Student: A methionine on a helix lies among hydrophobic neighbours in the site on our target, a DUF4440 domain-containing protein from Arthrobacter.

The target sequence is: MENELVELETAGWHALSTGPEEATAFYSEVLAREPVMMLTNGLRIADRRQVIESMGGPPWSAFEIIDPEESYLGPDVGVLSYKVRADRDGTPYTALLSSVYAKEDGEWKLALHQHTPY

The starting binder, a nanobody, is: QLQLVESGGGLVQAGGSMRLSCAASGSISLYILGWHRQAPGKQRELVAAISNTQTNYDDSVKGRFTISRDNTKNTVYLQMNSLKVEDTAVYYCARIVIQGGFDPDYWGQGTQVTVSS

How do they meet?

Tutor: The structures and changes in binding all come from computational prediction, not laboratory measurement. Numbering is sequential along each chain, without an antibody scheme. The binder's CDR1 loop lies against target R49, Q50 and E53, while CDR2 follows the strand around target L43. In CDR3, I98 touches that methionine, target M55, along with target M37, L39, V51 and S54.

Student: Does the binder mutation F102->N hurt or help binding?

Tutor: It helps greatly in the prediction, giving our new working design. The phenylalanine in CDR3 rests on target N41, whereas asparagine touches target L39 and hydrogen-bonds to both the backbone and side chain of target T40. This polar loop probably suits an amide better than a ring, though contacts also shift elsewhere.

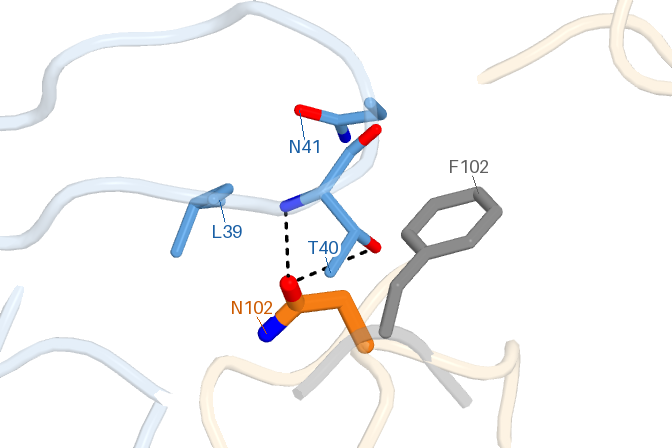
F102->N beside target L39, T40 and N41, with the old side chain gray, the new one orange and target residues blue. Only one of the repeated predictions is pictured each time, with dashes for its possible hydrogen bonds; a bond that most other predictions lack is treated as absent in the text.

Student: Would you expect A49->L + N52->V to destabilise the complex?

Tutor: Yes, it is likely destabilised. Leucine keeps alanine's contacts with target N41 and L43, but valine cannot make asparagine's side-chain hydrogen bonds to target D47 and Q50. That loss is a plausible cause, although neither mutation is isolated.

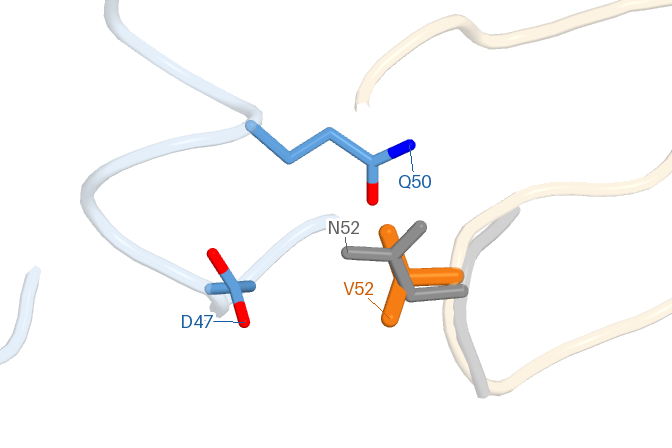
N52->V with target D47 and Q50.

Student: Consider I98->F + G101->P. Does it raise, lower or preserve binding?

Tutor: It lowers predicted binding sharply. Phenylalanine reaches target H113 but gives up isoleucine's contact with target V51. Proline keeps the backbone hydrogen bond to target T40 and adds contact with target Y93. Either the bulky ring or a stiffer loop could be responsible.

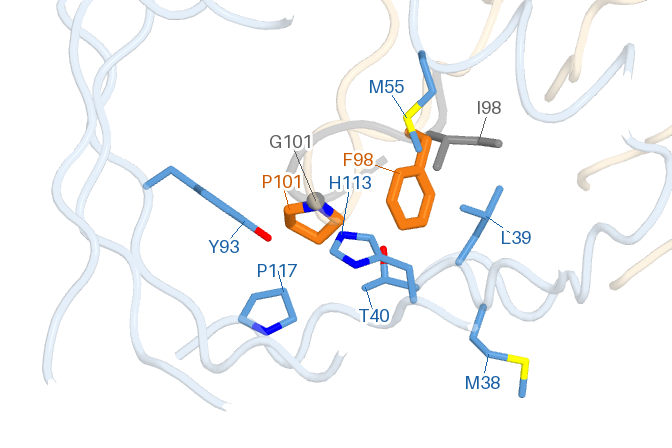
I98->F + G101->P near target L39, T40, M55, Y93 and H113.

Student: Tell me whether Q54->D + Q99->E hurts or helps.

Tutor: It is predicted to help, and this candidate becomes the working design. D54 keeps the hydrogen bond to the backbone of target R44 and now leans on target L43. Position 99 trades hydrogen bonds with target W60 and R88 for ones with target H113 and H115. A carboxylate is a good acceptor for histidine donors, which may explain the gain, but D54 could contribute too.

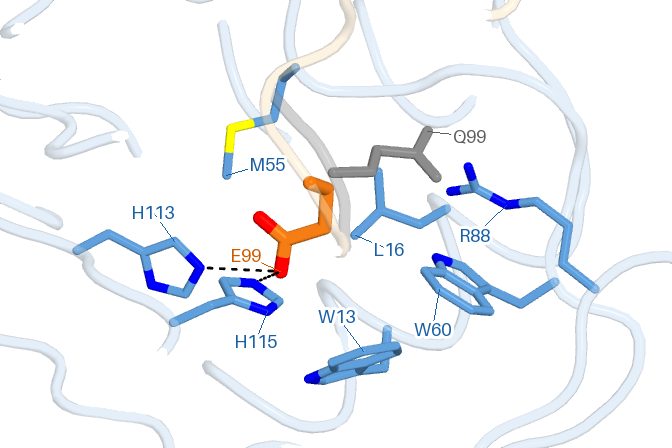
Q99->E among target L16, M55, W60, R88, H113 and H115.

Student: Would T53->E + T55->I + I96->Q + G101->F destabilise the complex?

Tutor: Yes, that is the expectation. Positions 53, 55 and 96 only graze the target before and after. F101 lies against target W60, R88, T91 and Y93, but glycine's backbone hydrogen bond to target T40 disappears, as does binder E99's to target M55. The ring may displace the loop, though the four effects cannot be separated.

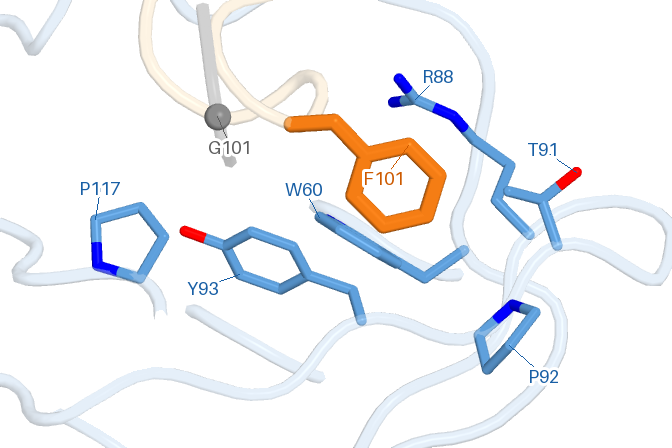
G101->F with target W60, R88, T91 and Y93.

Student: Take N56->Y + I98->F. Does binding rise, fall or hold?

Tutor: Computed binding falls steeply. Tyrosine covers target N41, G42 and L43 but forfeits asparagine's hydrogen bond to the target N41 backbone. F98 again leaves target V51, this time reaching both histidines. The added contacts apparently do not repay the losses.

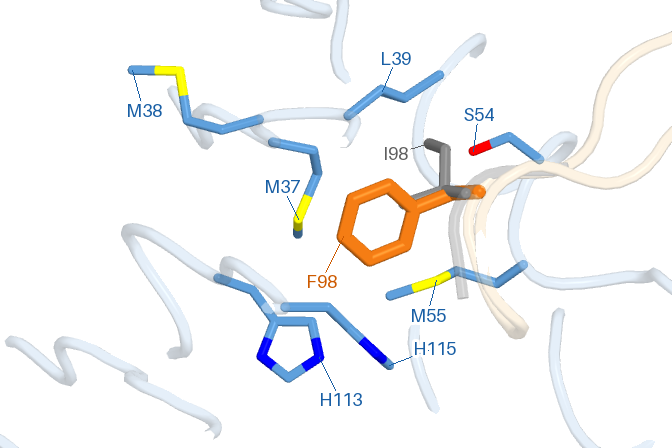
I98->F beside target M37, L39, M55, H113 and H115.

Student: Does A49->M + N56->T + I96->N + G100->V help or hurt?

Tutor: It hurts badly in the prediction. M49 still touches target L43, and T56 keeps the bond to target N41. N96 loses isoleucine's faint contacts, while V100 presses on target Y93 and H115, its backbone bond moving from target Y93 to R88. Replacing a flexible glycine may distort CDR3, but no single cause is established.

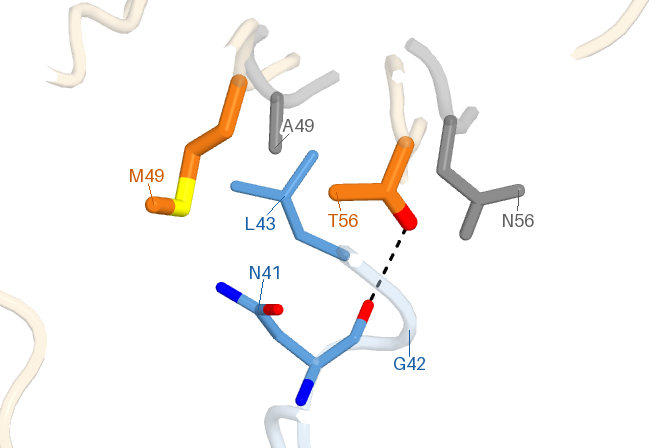
N56->T + A49->M along target N41, G42 and L43.

Student: Would you expect S51->H to make the complex less stable?

Tutor: Yes, likely much less stable. Serine only brushes the target, whereas histidine contacts target I45 and hydrogen-bonds to target Q50. Meanwhile, binder Y31 and I32 lose their hold on that glutamine, suggesting that the ring crowds CDR1.

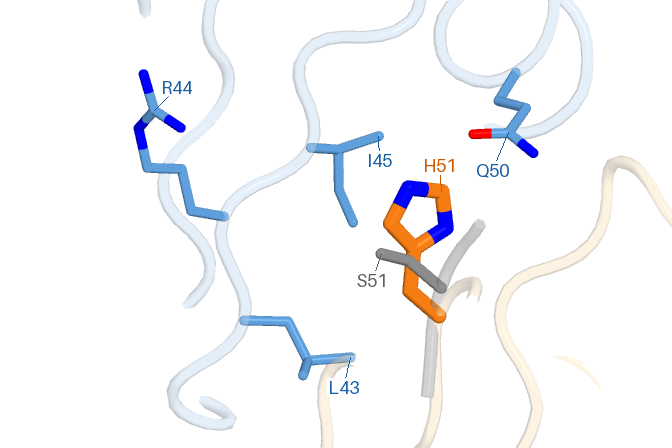
S51->H near target L43, R44, I45 and Q50.

Student: Consider I98->F alone. Is binding raised, lowered or preserved?

Tutor: Predicted binding is greatly lowered, so this mutation needs no partner to do damage. The backbone bond to target S54 survives, but contact with target V51 gives way to target H113 and H115, and several CDR1 contacts vanish. Branched isoleucine seems to fit this hydrophobic pocket better than a flat ring.

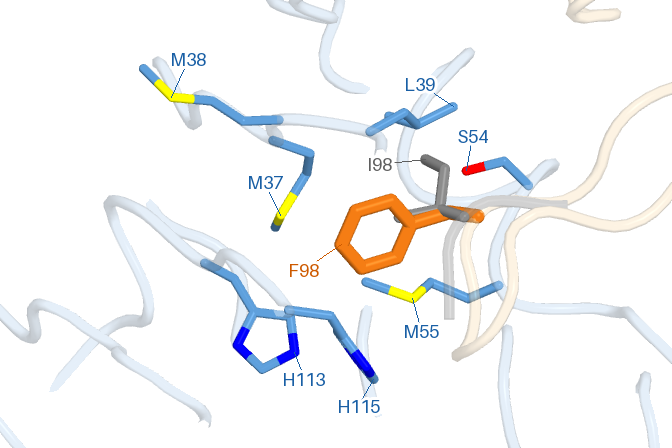
I98->F among target M37, L39, S54, M55, H113 and H115.

Student: Does T53->D hurt or help?

Tutor: Neither, as modelled, so the working design stays. Threonine skims target R44, while aspartate hydrogen-bonds to the backbone of target A46 and D47. The cost of drawing a charge out of water may offset those bonds.

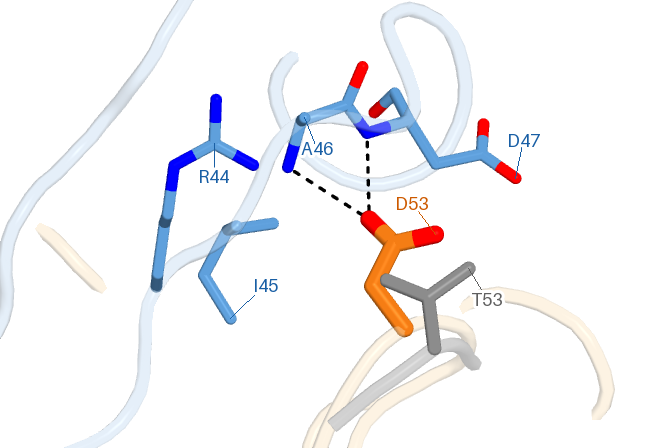
T53->D beside target R44, A46 and D47.

Student: Is S51->T likely to destabilise the complex?

Tutor: Yes, the complex is expected to weaken. Threonine's extra methyl turns serine's glancing touches on target L43 and I45 into steady contacts. These do not explain the decline, but together with the histidine result it suggests that room here is limited.

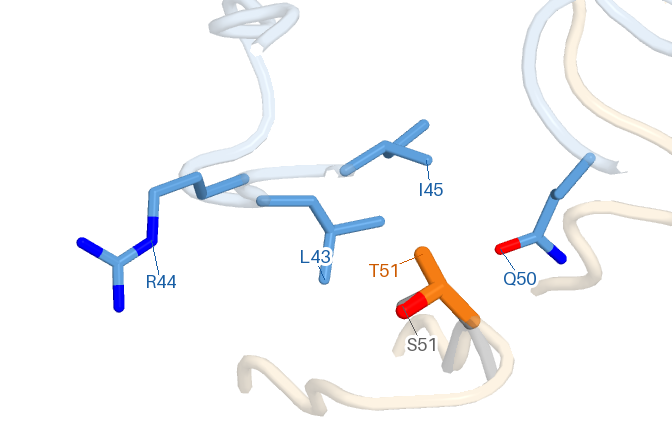
S51->T with target L43, R44, I45 and Q50.

Student: Take Y31->L + T53->D + V97->L + G101->V. Does it raise, lower or preserve binding?

Tutor: It raises predicted binding, and all four enter the working design. L31 keeps the backbone bond to target Q50 but loses tyrosine's contact with target E53. D53 again bonds to target A46 and D47, and L97 stays on target G57 while leaving G56. V101 exchanges a backbone bond to target T40 for packing against target L39 and N41. Binder D103 also gains a salt bridge to target R88. Since T53->D alone is neutral, the benefit probably involves the other mutations.

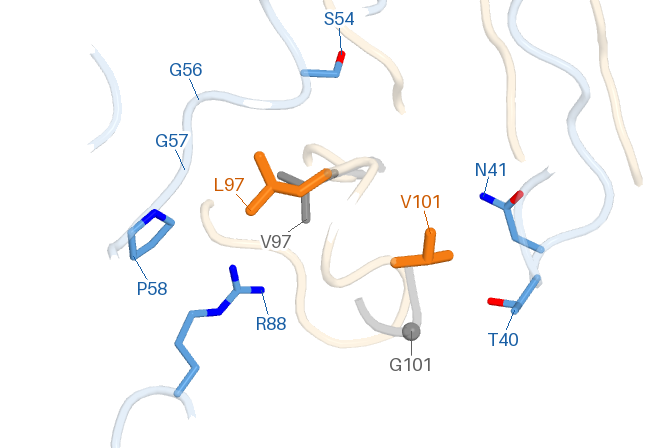
V97->L + G101->V near target T40, N41, G56, G57 and R88.

Student: Say whether L30->D + A49->S helps or hurts.

Tutor: It is predicted to hurt. Both positions keep their neighbours: target R49 and E53 for position 30, target L43 for position 49. Aspartate adds a salt bridge to target R49 but also sits near the negative target D47. Repulsion may outweigh the bridge, or polar serine may suit the target leucine poorly.

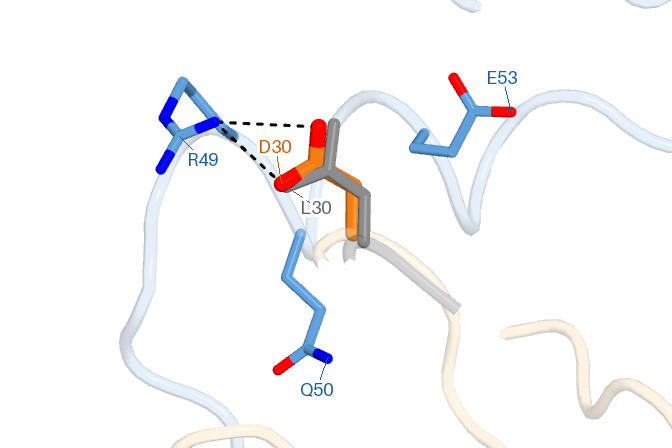
L30->D beside target R49, Q50 and E53.

Student: Would N56->Q destabilise the complex?

Tutor: No, stability likely stays about the same, and the working design keeps asparagine. Glutamine loses the hydrogen bond to target N41, remains on target G42 and extends to target L43, apparently an even trade.

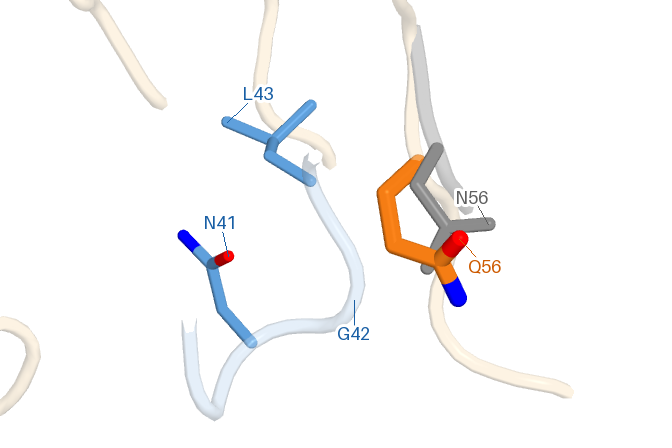
N56->Q along target N41, G42 and L43.

Student: Consider S51->T + N56->Y + I98->F + E99->Q. Does binding rise, fall or hold?

Tutor: It falls a long way in the prediction. T51 gains a hydrogen bond to the target R44 backbone, but Y56 loses the one to target N41, and F98 abandons target V51. Q99 bonds to target W60 and H115 instead of both histidines. S51->T and I98->F are each unfavourable alone, so this says little about the other two.

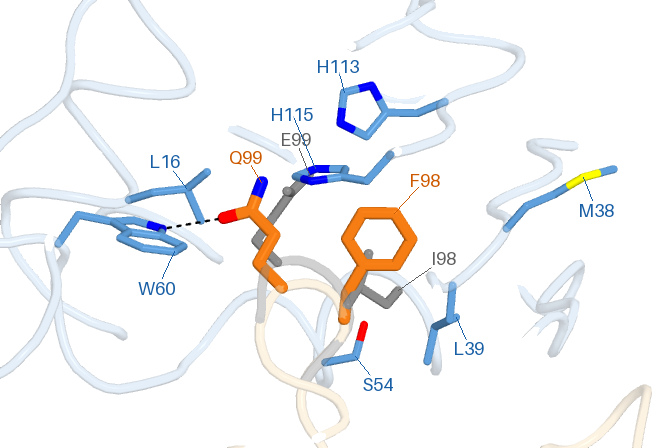
I98->F + E99->Q among target L16, L39, W60, H113 and H115.

Student: Does R95->S + I98->M hurt or help?

Tutor: It hurts modelled binding severely. Serine loses arginine's hydrogen bond to the target G56 backbone. Methionine, like phenylalanine, misses target V51, and binder E99 loses its bonds to both target histidines. Hydrophobicity alone may be insufficient at position 98, although losing the arginine could also matter.

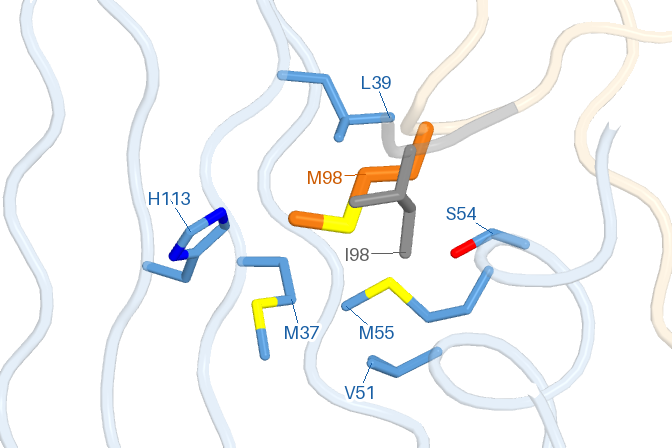
I98->M with target M37, L39, V51, S54 and M55.

Student: Would you expect L97->Q to destabilise the complex?

Tutor: Yes, likely by a large margin. Leucine rests on target G57, whereas glutamine makes only fleeting contact, and binder R95 loses its bond to target G56. Glycine leaves the backbone exposed, and an aliphatic side chain may cover it better than a water-loving amide.

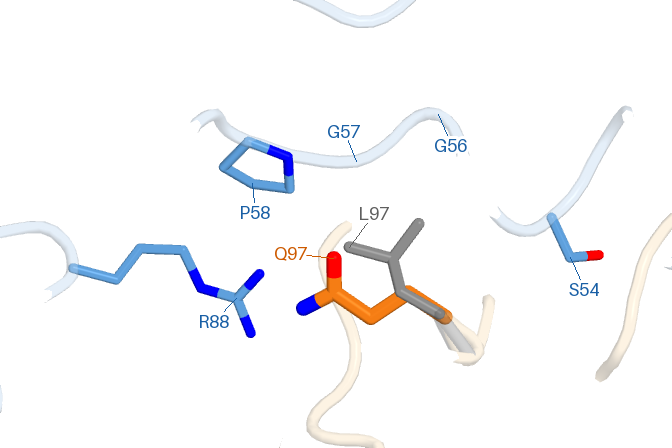
L97->Q near target S54, G56, G57 and P58.

Student: Take I98->F on the present working design. Is binding raised, lowered or preserved?

Tutor: It is strongly lowered in the prediction. The ring swaps target V51 for H113, and binder N52 loses a hydrogen bond to target Q50. The changed CDR3 neighbours do not appear to relieve the mismatch.

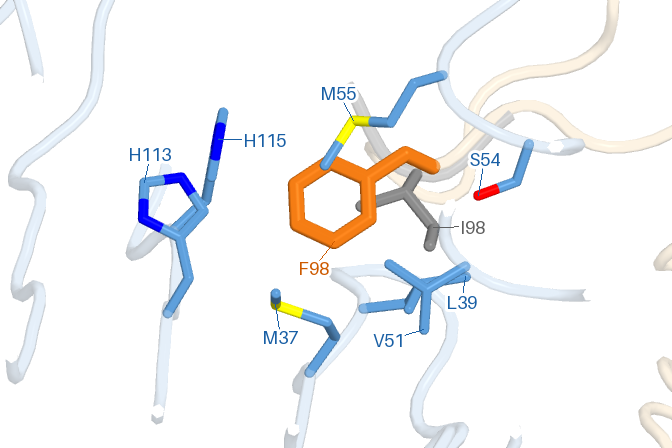
I98->F beside target M37, L39, V51, M55 and H113.

Student: Does D54->Y + L97->H help or hurt?

Tutor: It is expected to hurt greatly. Tyrosine stays on target L43 but drops the bond to the target R44 backbone. Histidine remains on target G57 and adds hydrogen bonds to the backbone of target S54 and G57, while binder R95 switches from target G56 to E53. Either mutation could account for the decline.

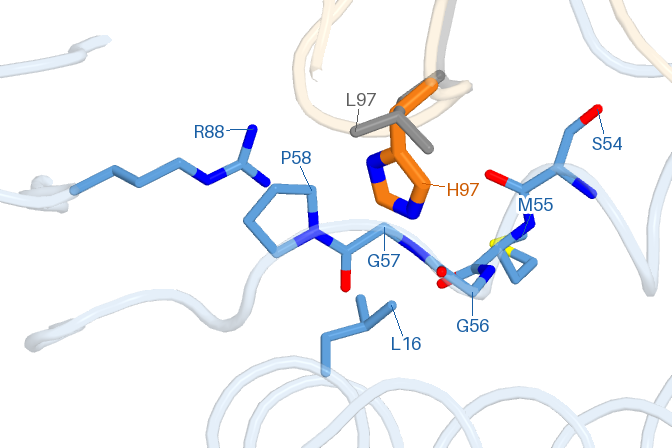
L97->H with target S54, G56, G57 and P58.

Student: Which candidate is best overall?

Tutor: The one carrying Y31->L + T53->D + Q54->D + V97->L + Q99->E + G101->V + F102->N. It is predicted to bind far better than the start, with a confidently modelled interface.

Its sequence is: QLQLVESGGGLVQAGGSMRLSCAASGSISLLILGWHRQAPGKQRELVAAISNDDTNYDDSVKGRFTISRDNTKNTVYLQMNSLKVEDTAVYYCARILIEGVNDPDYWGQGTQVTVSS

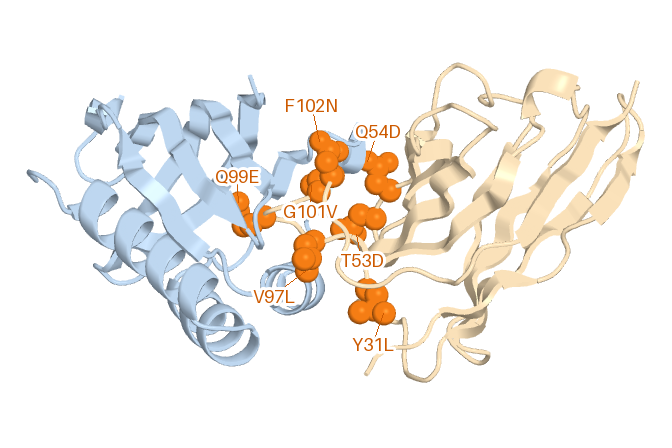
The final complex, with the target pale blue, the binder pale orange and side chains that differ from the start as orange spheres.

Student: What does this target want from a binder?

Tutor: The predictions favor isoleucine at binder position 98, seated among target M37, L39, V51 and M55, beside an aliphatic residue at 97 covering target G57. Glutamate at 99, facing target H113 and H115, and valine at 101 belong to favourable combinations. Asparagine is preferred to phenylalanine at 102, although its early contacts do not persist in the final design.

In CDR2, they favor a small serine at 51 and hydrogen-bonding side chains at 52 and 54, facing target D47, Q50 and the R44 backbone, though the evidence for those two comes from paired mutations. Binder positions 53 and 56 tolerate some polar alternatives, while L30 and I32 supply hydrophobic contact along the target helix.

They argue against phenylalanine at 98, glutamine at 97 and larger residues at 51, and less certainly against methionine at 98, histidine at 97 and aspartate at 30. Extra contacts often fail to improve predicted binding when they disturb those already in place.